# Substitutions in a minibinder against a DUF306 domain-containing protein

The starting design was a 65-residue minibinder that lay with one strand paired to a strand of its target, a DUF306 domain-containing protein from Alteromonadaceae. All structures and binding outcomes described here were computed, not measured.

Target sequence: MNKQLLIGLTLTLGLAGCASKQSEPSMDLADSRWYMTGDFYNIADIKLPAFTLEENENGFKISGTTGCNNFFGQAEWDGKQLNVTQPIGMTRMLCDDMANKIEMEFVQALEKPLVSDGENLRLNNGAMFKRVPKS

Starting design: MKEKVIEKRRYKDWLLVAVVVPDNGRRRVDVHPYDKPDGPPVLQFIIPAGKTIEEAFEAAKKMLD

In silico complex, binder last:
């Protein structure tokens, strides 16, 4: 049963994503928030990459922080891999050397898919993202 | 010879600058306020392997009002 909530005029398919209606892989990642675990860089008191996924007609809008800048892009999810499919946009703030290093490594690693182990997402460089529990 | 500018485009009050880093071939599009072309960019669009500079220009335009 497909009860359309489409706004025929202003198409915002990603915003209208009632993922529960499809009960497919999109339900697992819709409106999910993810944070990099601290053990990869073994640094206390530093901002680490984090992102949110928001379902849209082409997969997911990915947006968040690189640990230095805000970033945004488009990704696809195939049930196992999350792959950024468009150029990533981000701000250009001045940060310290370690934050710049973390950002560079994160952005470079996003050129390859993140791989799910069924619970977490892992970058090609080995860094792990955990989901923020739903409240 | 650090970064090479490939192309510049105006979009509204923005200047979009396609850049390649010769050392590793990585590419991006930087976004500057048009009236401050020599200042730091306010946004950048990183171009992964397999994508084009044109796609990054389009991504930038989509983000800009």
């Amino acid at each position: 049963m497909n009860k359309q909530l489409l706004i025929g005029l202003t198409l915002t398919l990603g915003l209208a994503g009632c993922a529960s209606k499809q009960s497919e892989p999109s339900m697992d990642l819709a409106d999910s928030r993810w944070y990099m675990t601290g053990d990869f860089y073994n640094i206390a008191d530093i901002k680490l990459p984090a992102f949110t996924l928001e379902e849209n007609e082409n997969g997911f809008k990915i947006s968040g922080t690189t640990g230095c800048n805000n970033f945004f892009g488009q990704a696809e999810w195939d049930g196992k891999q999350l792959n950024v499919t468009q150029p990533i946009g981000m701000t250009r703030m001045l940060c310290d050397d370690m934050a710049n290093k973390i950002e560079m490594e994160f952005v470079q690693a996003l050129e390859k898919p993140l791989v799910s182990d069924g619970e977490n997402l892992r970058l090609n460089n080995g860094a792990m993202f955990k989901r923020v529990p739903k409240s | 010879m650090k970064e090479k500018v490939i192309e510049k485009r105006r979009y509204k009050d923005w200047l979009l600058v396609a850049v390649v880093v010769p050392d590793n071939g990585r590419r991006r599009v930087d976004v500057h306020p048009y009236d401050k072309p020599d200042g730091p960019p306010v946004l950048q669009f990183i171009i992964p392997a397999g994508k084009t500079i044109e796609e990054a220009f389009e991504a930038a335009k989509k983000m800009l009002d």

In the binder's fourth strand, Q44 and I46 formed backbone hydrogen bonds with target M90 and I88, respectively. Binder L43, F45 and M63 gathered around target F72, while binder P48 and A56 met target P87. Two salt bridges joined binder R26 to target E111 and binder D30 to target R92.

Each variant carried substitutions in the binder and was compared with its parent, the best design up to that point.

## Variant 1: L to I at position 16, F to S at position 45

L16, in the second strand, had no steady target contact, whereas F45 lay against target F72 and G89. The pair of substitutions was predicted to be harmful, and the variant could not be placed reliably on the target. Loss of the aromatic ring was the likelier cause, although the two changes were not separated.

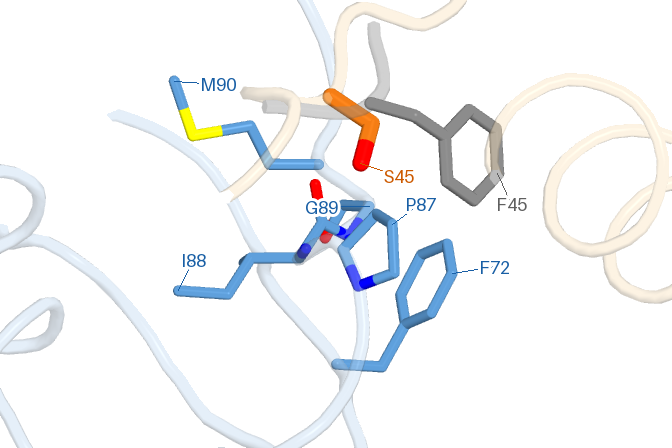
F to S at position 45, overlaid on the parent's pose, with the old side chain gray, the new one orange, and target F72, P87, I88, G89 and M90 blue. Dashes in these pictures mark polar contacts in a single prediction; the text counts only contacts that most of the models share.

## Variant 2: P to L at position 41

The loop residue P41 rested against target R92. Leucine here was expected to reduce affinity. No dependable binding arrangement emerged. Because proline restricts the backbone, it may have held the loop in a shape that suited the following strand.

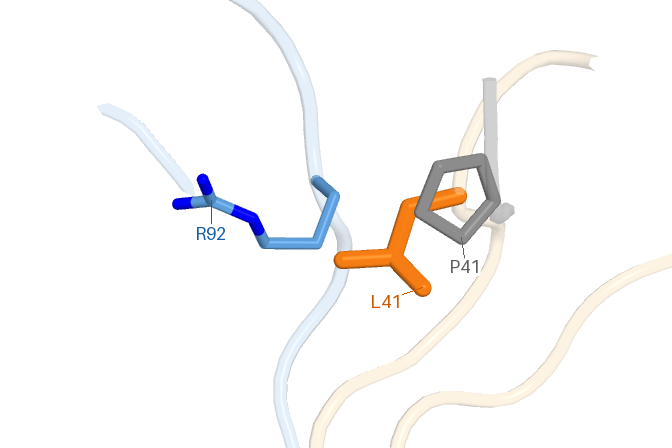
P to L at position 41, with target R92.

## Variant 3: F to Q at position 45

Glutamine replaced the ring that touched target F72 and G89. The variant was expected to be a weaker binder, and its placement was uncertain. A flexible, polar amide was probably a poor match for a surface formed by an aromatic ring and a glycine.

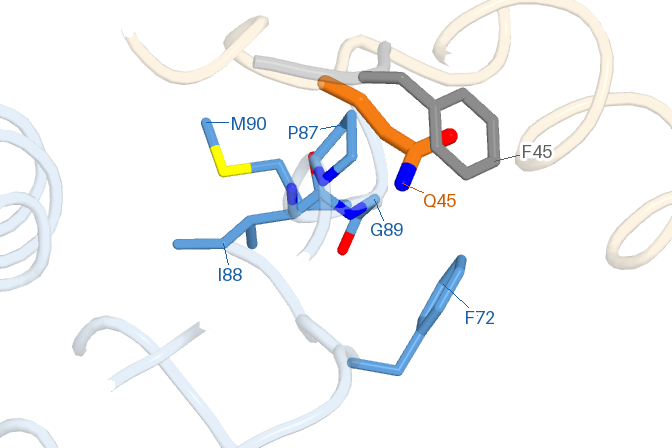
F to Q at position 45, overlaid on the parent's pose, with target F72 and P87 through M90.

## Variant 4: Q to Y at position 44, F to S at position 45

Besides pairing with the target backbone, Q44 contacted target M90 and R92, while F45 met F72 and G89. Together, the substitutions were expected to reduce affinity. The complex was not confidently modelled. Removing the ring at 45 again offered an explanation, leaving the tyrosine's own effect unknown.

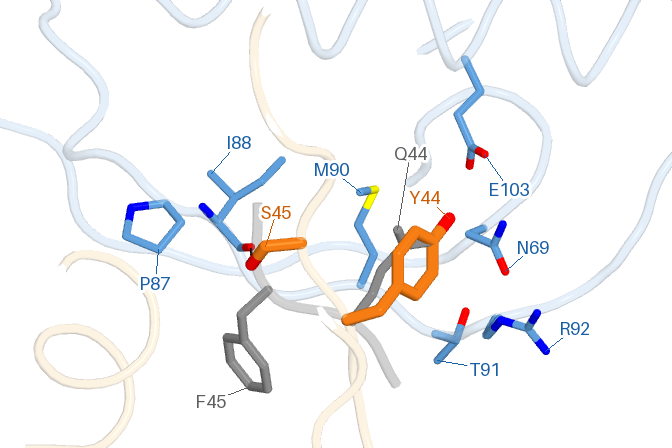
Q to Y at position 44 and F to S at position 45, with target residues including I88, M90 and R92.

## Variant 5: F to W at position 45

Tryptophan put a larger ring system where F45 had touched target F72 and G89. It was expected to enhance affinity greatly, and this variant became the parent.

W45 kept both contacts and also reached target P87 and I88. The broad indole probably covered this largely nonpolar patch more fully, outweighing the contacts lost between binder L43 and target F72 and between binder P48 and target P87.

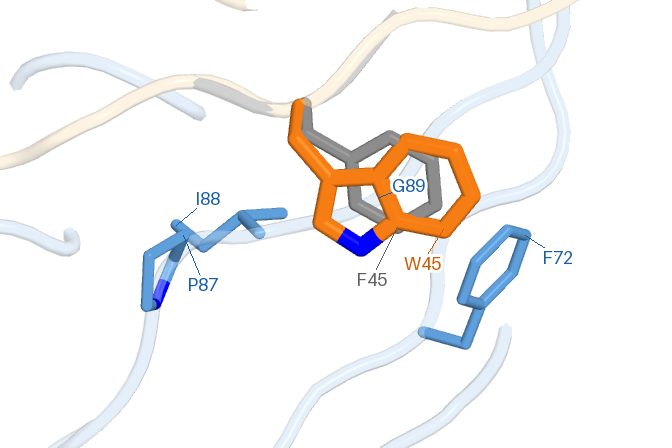
F to W at position 45, with target F72, P87, I88 and G89.

## Variant 6: A to R at position 56

A56, in the binder's helix, sat against target P87. Arginine was predicted to be very harmful, leaving no trustworthy placement. A long, charged side chain probably could not fit where a methyl group had sufficed.

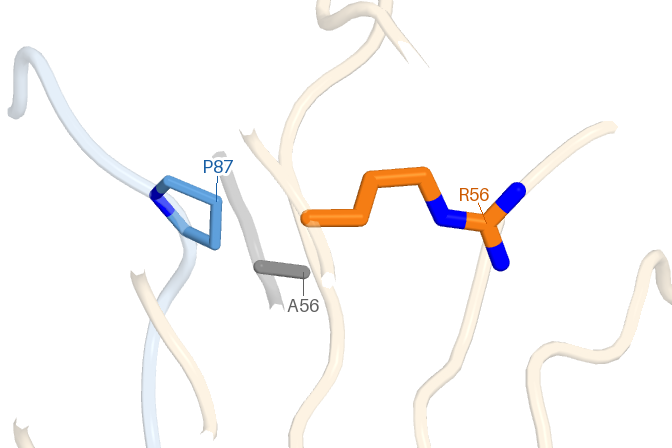
A to R at position 56, overlaid on the parent's pose, with target P87.

## Variant 7: L to V at position 43, I to V at position 46

In this parent, L43 touched target T91, and I46 contacted target V107 while pairing with I88. The variant was expected to be a much weaker binder, and its position on the target was unresolved. Valine is nonpolar and suits strands, but it may have been too short at either site or both.

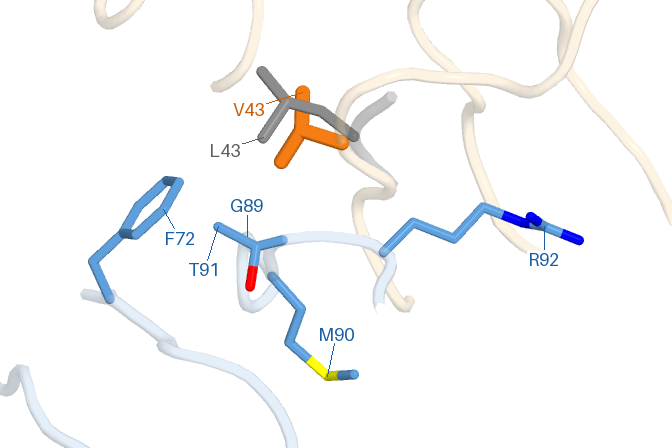
L to V at position 43, with target F72 and G89 through R92.

## Variant 8: A to V at position 56

Valine added two methyl groups to the alanine facing target P87. This was expected to reduce affinity sharply, and no reliable complex emerged. Since valine is uncharged, the result suggested that bulk mattered here, though its lower preference for helices may have contributed.

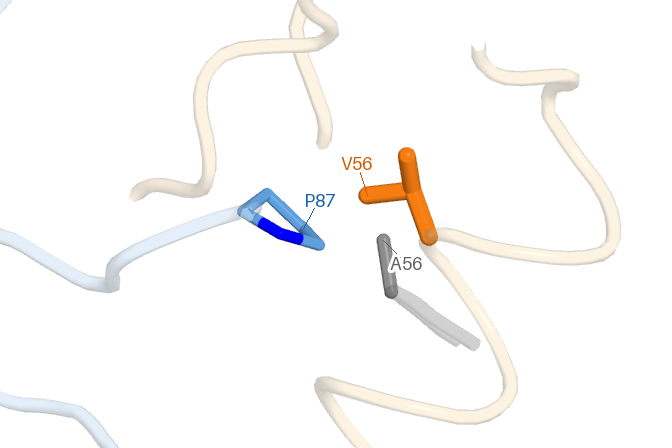
A to V at position 56, with target P87.

## Variant 9: M to W at position 63

M63, near the end of the helix, leaned on target F72. Tryptophan was predicted to be helpful and was carried forward alongside W45.

W63 still met F72, probably offering it a broader, more rigid surface. Elsewhere, binder Q44 gained a hydrogen bond to the backbone of target T91, and binder I46 and P48 settled against target I88 and P87, respectively. Binder K51 stopped resting on target T85 but kept a hydrogen bond to it.

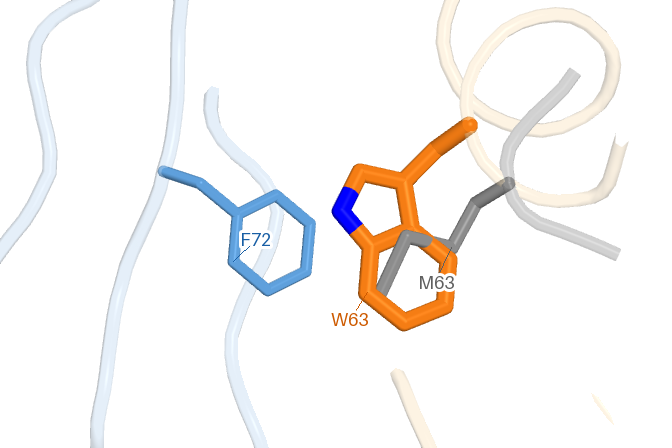
M to W at position 63, with target F72.

## Variant 10: R to M at position 28

R28, in the third strand, held its positive charge near that of target R92. Neutral methionine was expected to reduce affinity greatly.

M28 made no consistent target contact, and binder Q44 lost its packing against target M90 and its hydrogen bond to T91. Despite the apparent repulsion, arginine may have helped position the neighbouring strand.

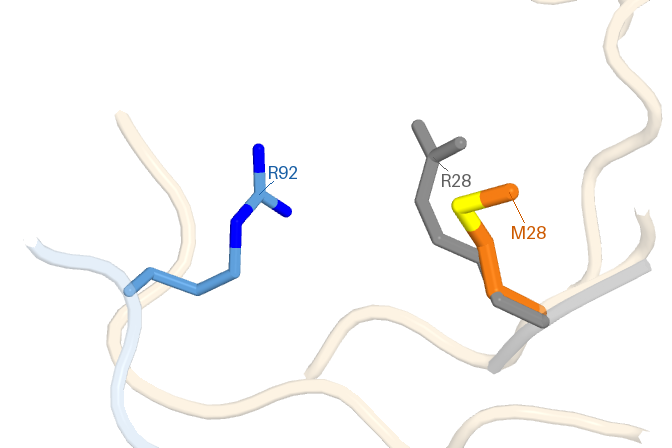
R to M at position 28, with target R92.

## Variant 11: R to I at position 26

In this parent, R26 of the third strand only grazed Q108 and E111 on a target helix. Isoleucine was predicted to be very harmful.

I26 had no lasting contact with the target, and binder E55 lost contact with target P87. Attraction between arginine and E111 may have mattered even at a distance, but such light contacts did not fully explain so large an effect.

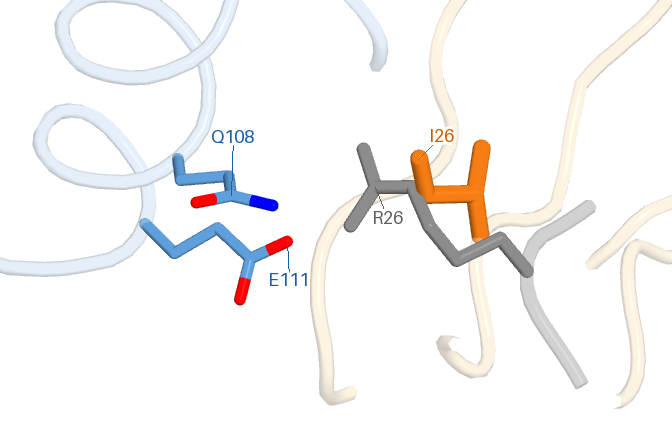
R to I at position 26, with target Q108 and E111.

## Variant 12: K to L at position 51, E to L at position 55

The loop residue K51 hydrogen-bonded to the backbone of target T85, and E55, in the helix, lay against target P87. With both replaced by leucine, the variant was expected to be a much stronger binder and became the parent.

L51 now touched target Q86, and L55 covered P87. Nonpolar side chains probably suited this loop, particularly its proline ring, better than charged ones, although neither substitution could be credited alone. The gain came despite losing the T85 hydrogen bond and the contacts that binder Q44, I46 and P48 had acquired in variant 9.

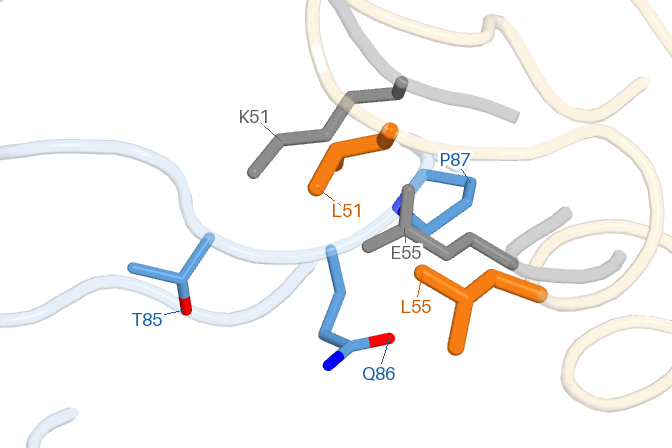
K to L at position 51 and E to L at position 55, with target T85, Q86 and P87.

## Variant 13: L to S at position 43

Small, polar serine replaced the leucine beside target T91. The substitution was expected to reduce affinity substantially. S43 touched target F72 instead, and the salt bridge from binder D30 to target R92 disappeared. Leucine's bulk may have kept this end of the interface aligned.

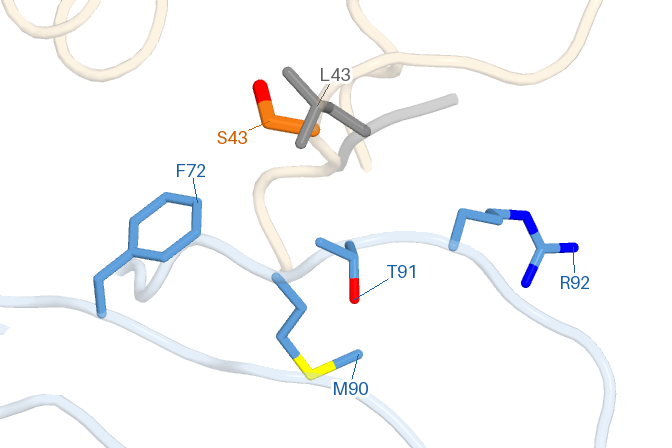
L to S at position 43, with target F72, M90, T91 and R92.

## Variant 14: A to N at position 56

A56 still faced target P87 in the current parent. Asparagine was predicted to be very harmful and gave no convincing binding arrangement. Charged, nonpolar and neutral polar replacements had now fared alike, pointing to a lack of room.

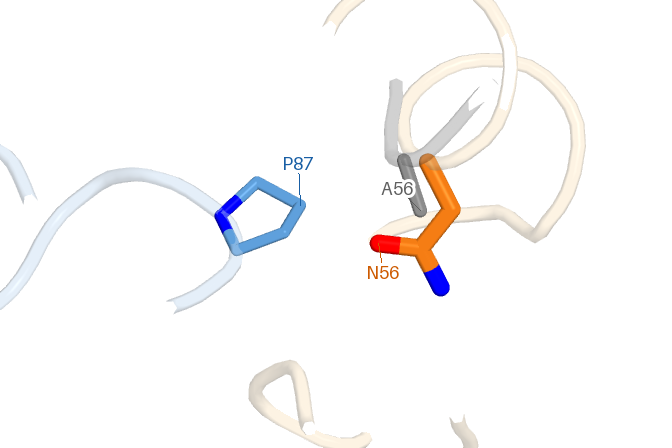
A to N at position 56, overlaid on the parent's pose, with target P87.

## Variant 15: L to F at position 55

Phenylalanine replaced the leucine covering target P87. The variant was expected to be a far weaker binder. F55 kept that contact and binder L51 also reached P87, but binder P48 lost a contact it had made with target E111. The rigid ring may have shifted the nearby binder loop.

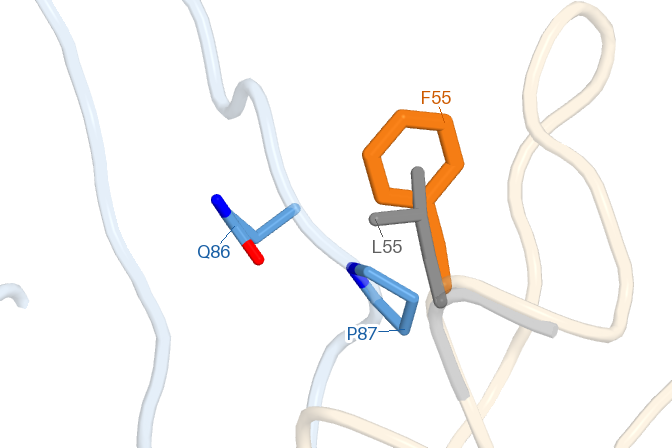
L to F at position 55, with target Q86 and P87.

## Variant 16: W to A at position 45

W45 spanned target F72, P87, I88 and G89. Trimming it to alanine was expected to reduce affinity severely, and the binder could no longer be placed with confidence. This supported the inference that a large aromatic side chain here anchored the interface.

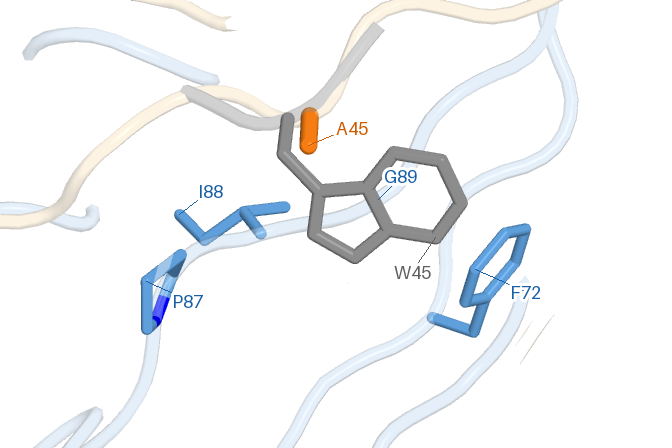
W to A at position 45, overlaid on the parent's pose, with target F72, P87, I88 and G89.

## Variant 17: P to Y at position 41, P to I at position 48

These loop prolines touched target R92 and E111, respectively. Replacing both was predicted to be harmful.

The new residues kept those contacts, and I48 added target V84. Binder P40 and L51 also reached target R92 and P87, respectively. However, R92 no longer lay near binder R28 or bridged to D30, and binder Q44 lost its packing against target M90. Loosening one or both loops may have cost more than the added contacts supplied.

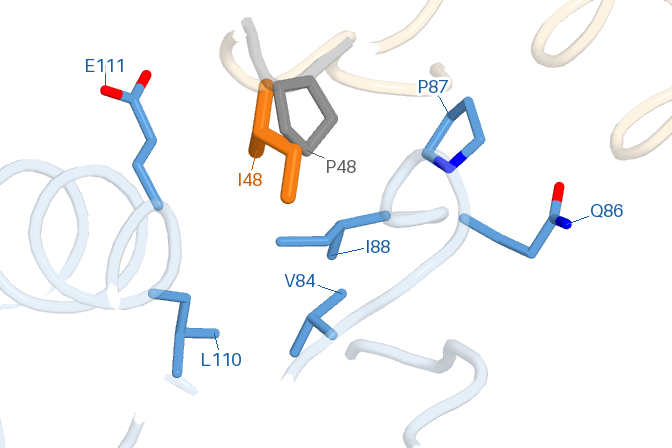
P to I at position 48, with target residues including V84, P87 and E111.

## Variant 18: L to V at position 43, L to I at position 55

L43 met target T91, and L55 met target P87. The two substitutions together were expected to reduce affinity. V43 contacted target M90 instead, while I55 stayed on P87, joined by binder L51. Side chains that branch next to the backbone may have fitted less well than leucine, but their separate effects were unknown.

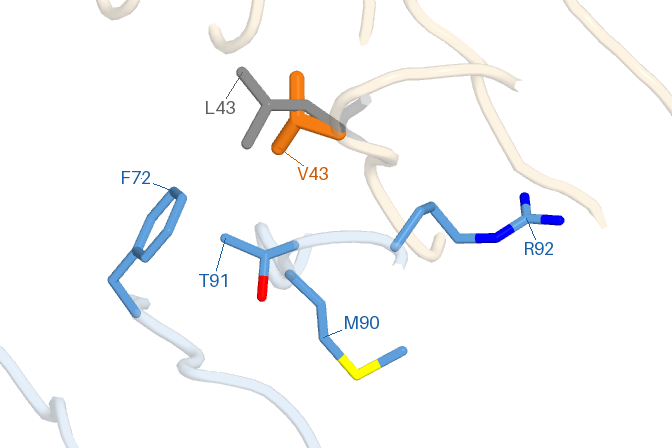
L to V at position 43, with target F72, M90, T91 and R92.

## The final design and what the predictions favored

Variant 12 was the best design overall and was expected to be a much stronger binder than the start. It carried F to W at position 45, K to L at position 51, E to L at position 55 and M to W at position 63.

Final design: MKEKVIEKRRYKDWLLVAVVVPDNGRRRVDVHPYDKPDGPPVLQWIIPAGLTIELAFEAAKKWLD

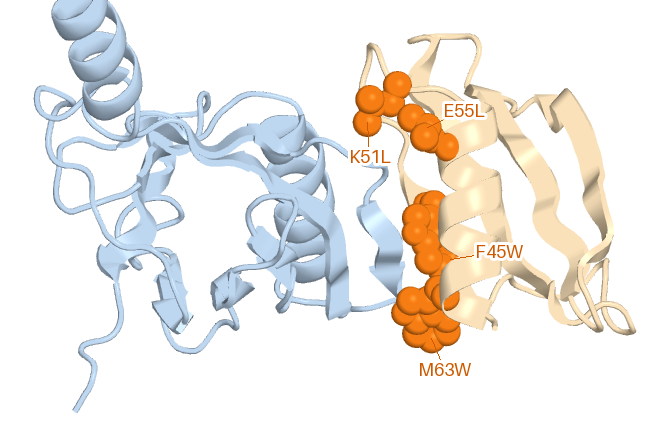
The whole final complex, with the target pale blue, the binder pale orange and the side chains that differ from the start as orange spheres.

The predictions favored a binder that paired its backbone at positions 44 and 46 with target M90 and I88 and surrounded that pairing with closely fitting nonpolar side chains. Tryptophan was preferred at 45, across target F72 and P87 through G89, and at 63, against F72. Leucines at 51 and 55, tested together, suited target Q86 and P87, while position 56 called for a small alanine and position 43 for leucine.

The predictions also favored keeping binder R26 near target E111, and binder R28 and the D30 salt bridge near target R92, although D30 itself was never varied. The changes to avoid were a small or polar residue at 45, a shorter one at 43, added bulk at 56, phenylalanine at 55, loss of the proline at 41, and nonpolar replacements for the arginines at 26 and 28.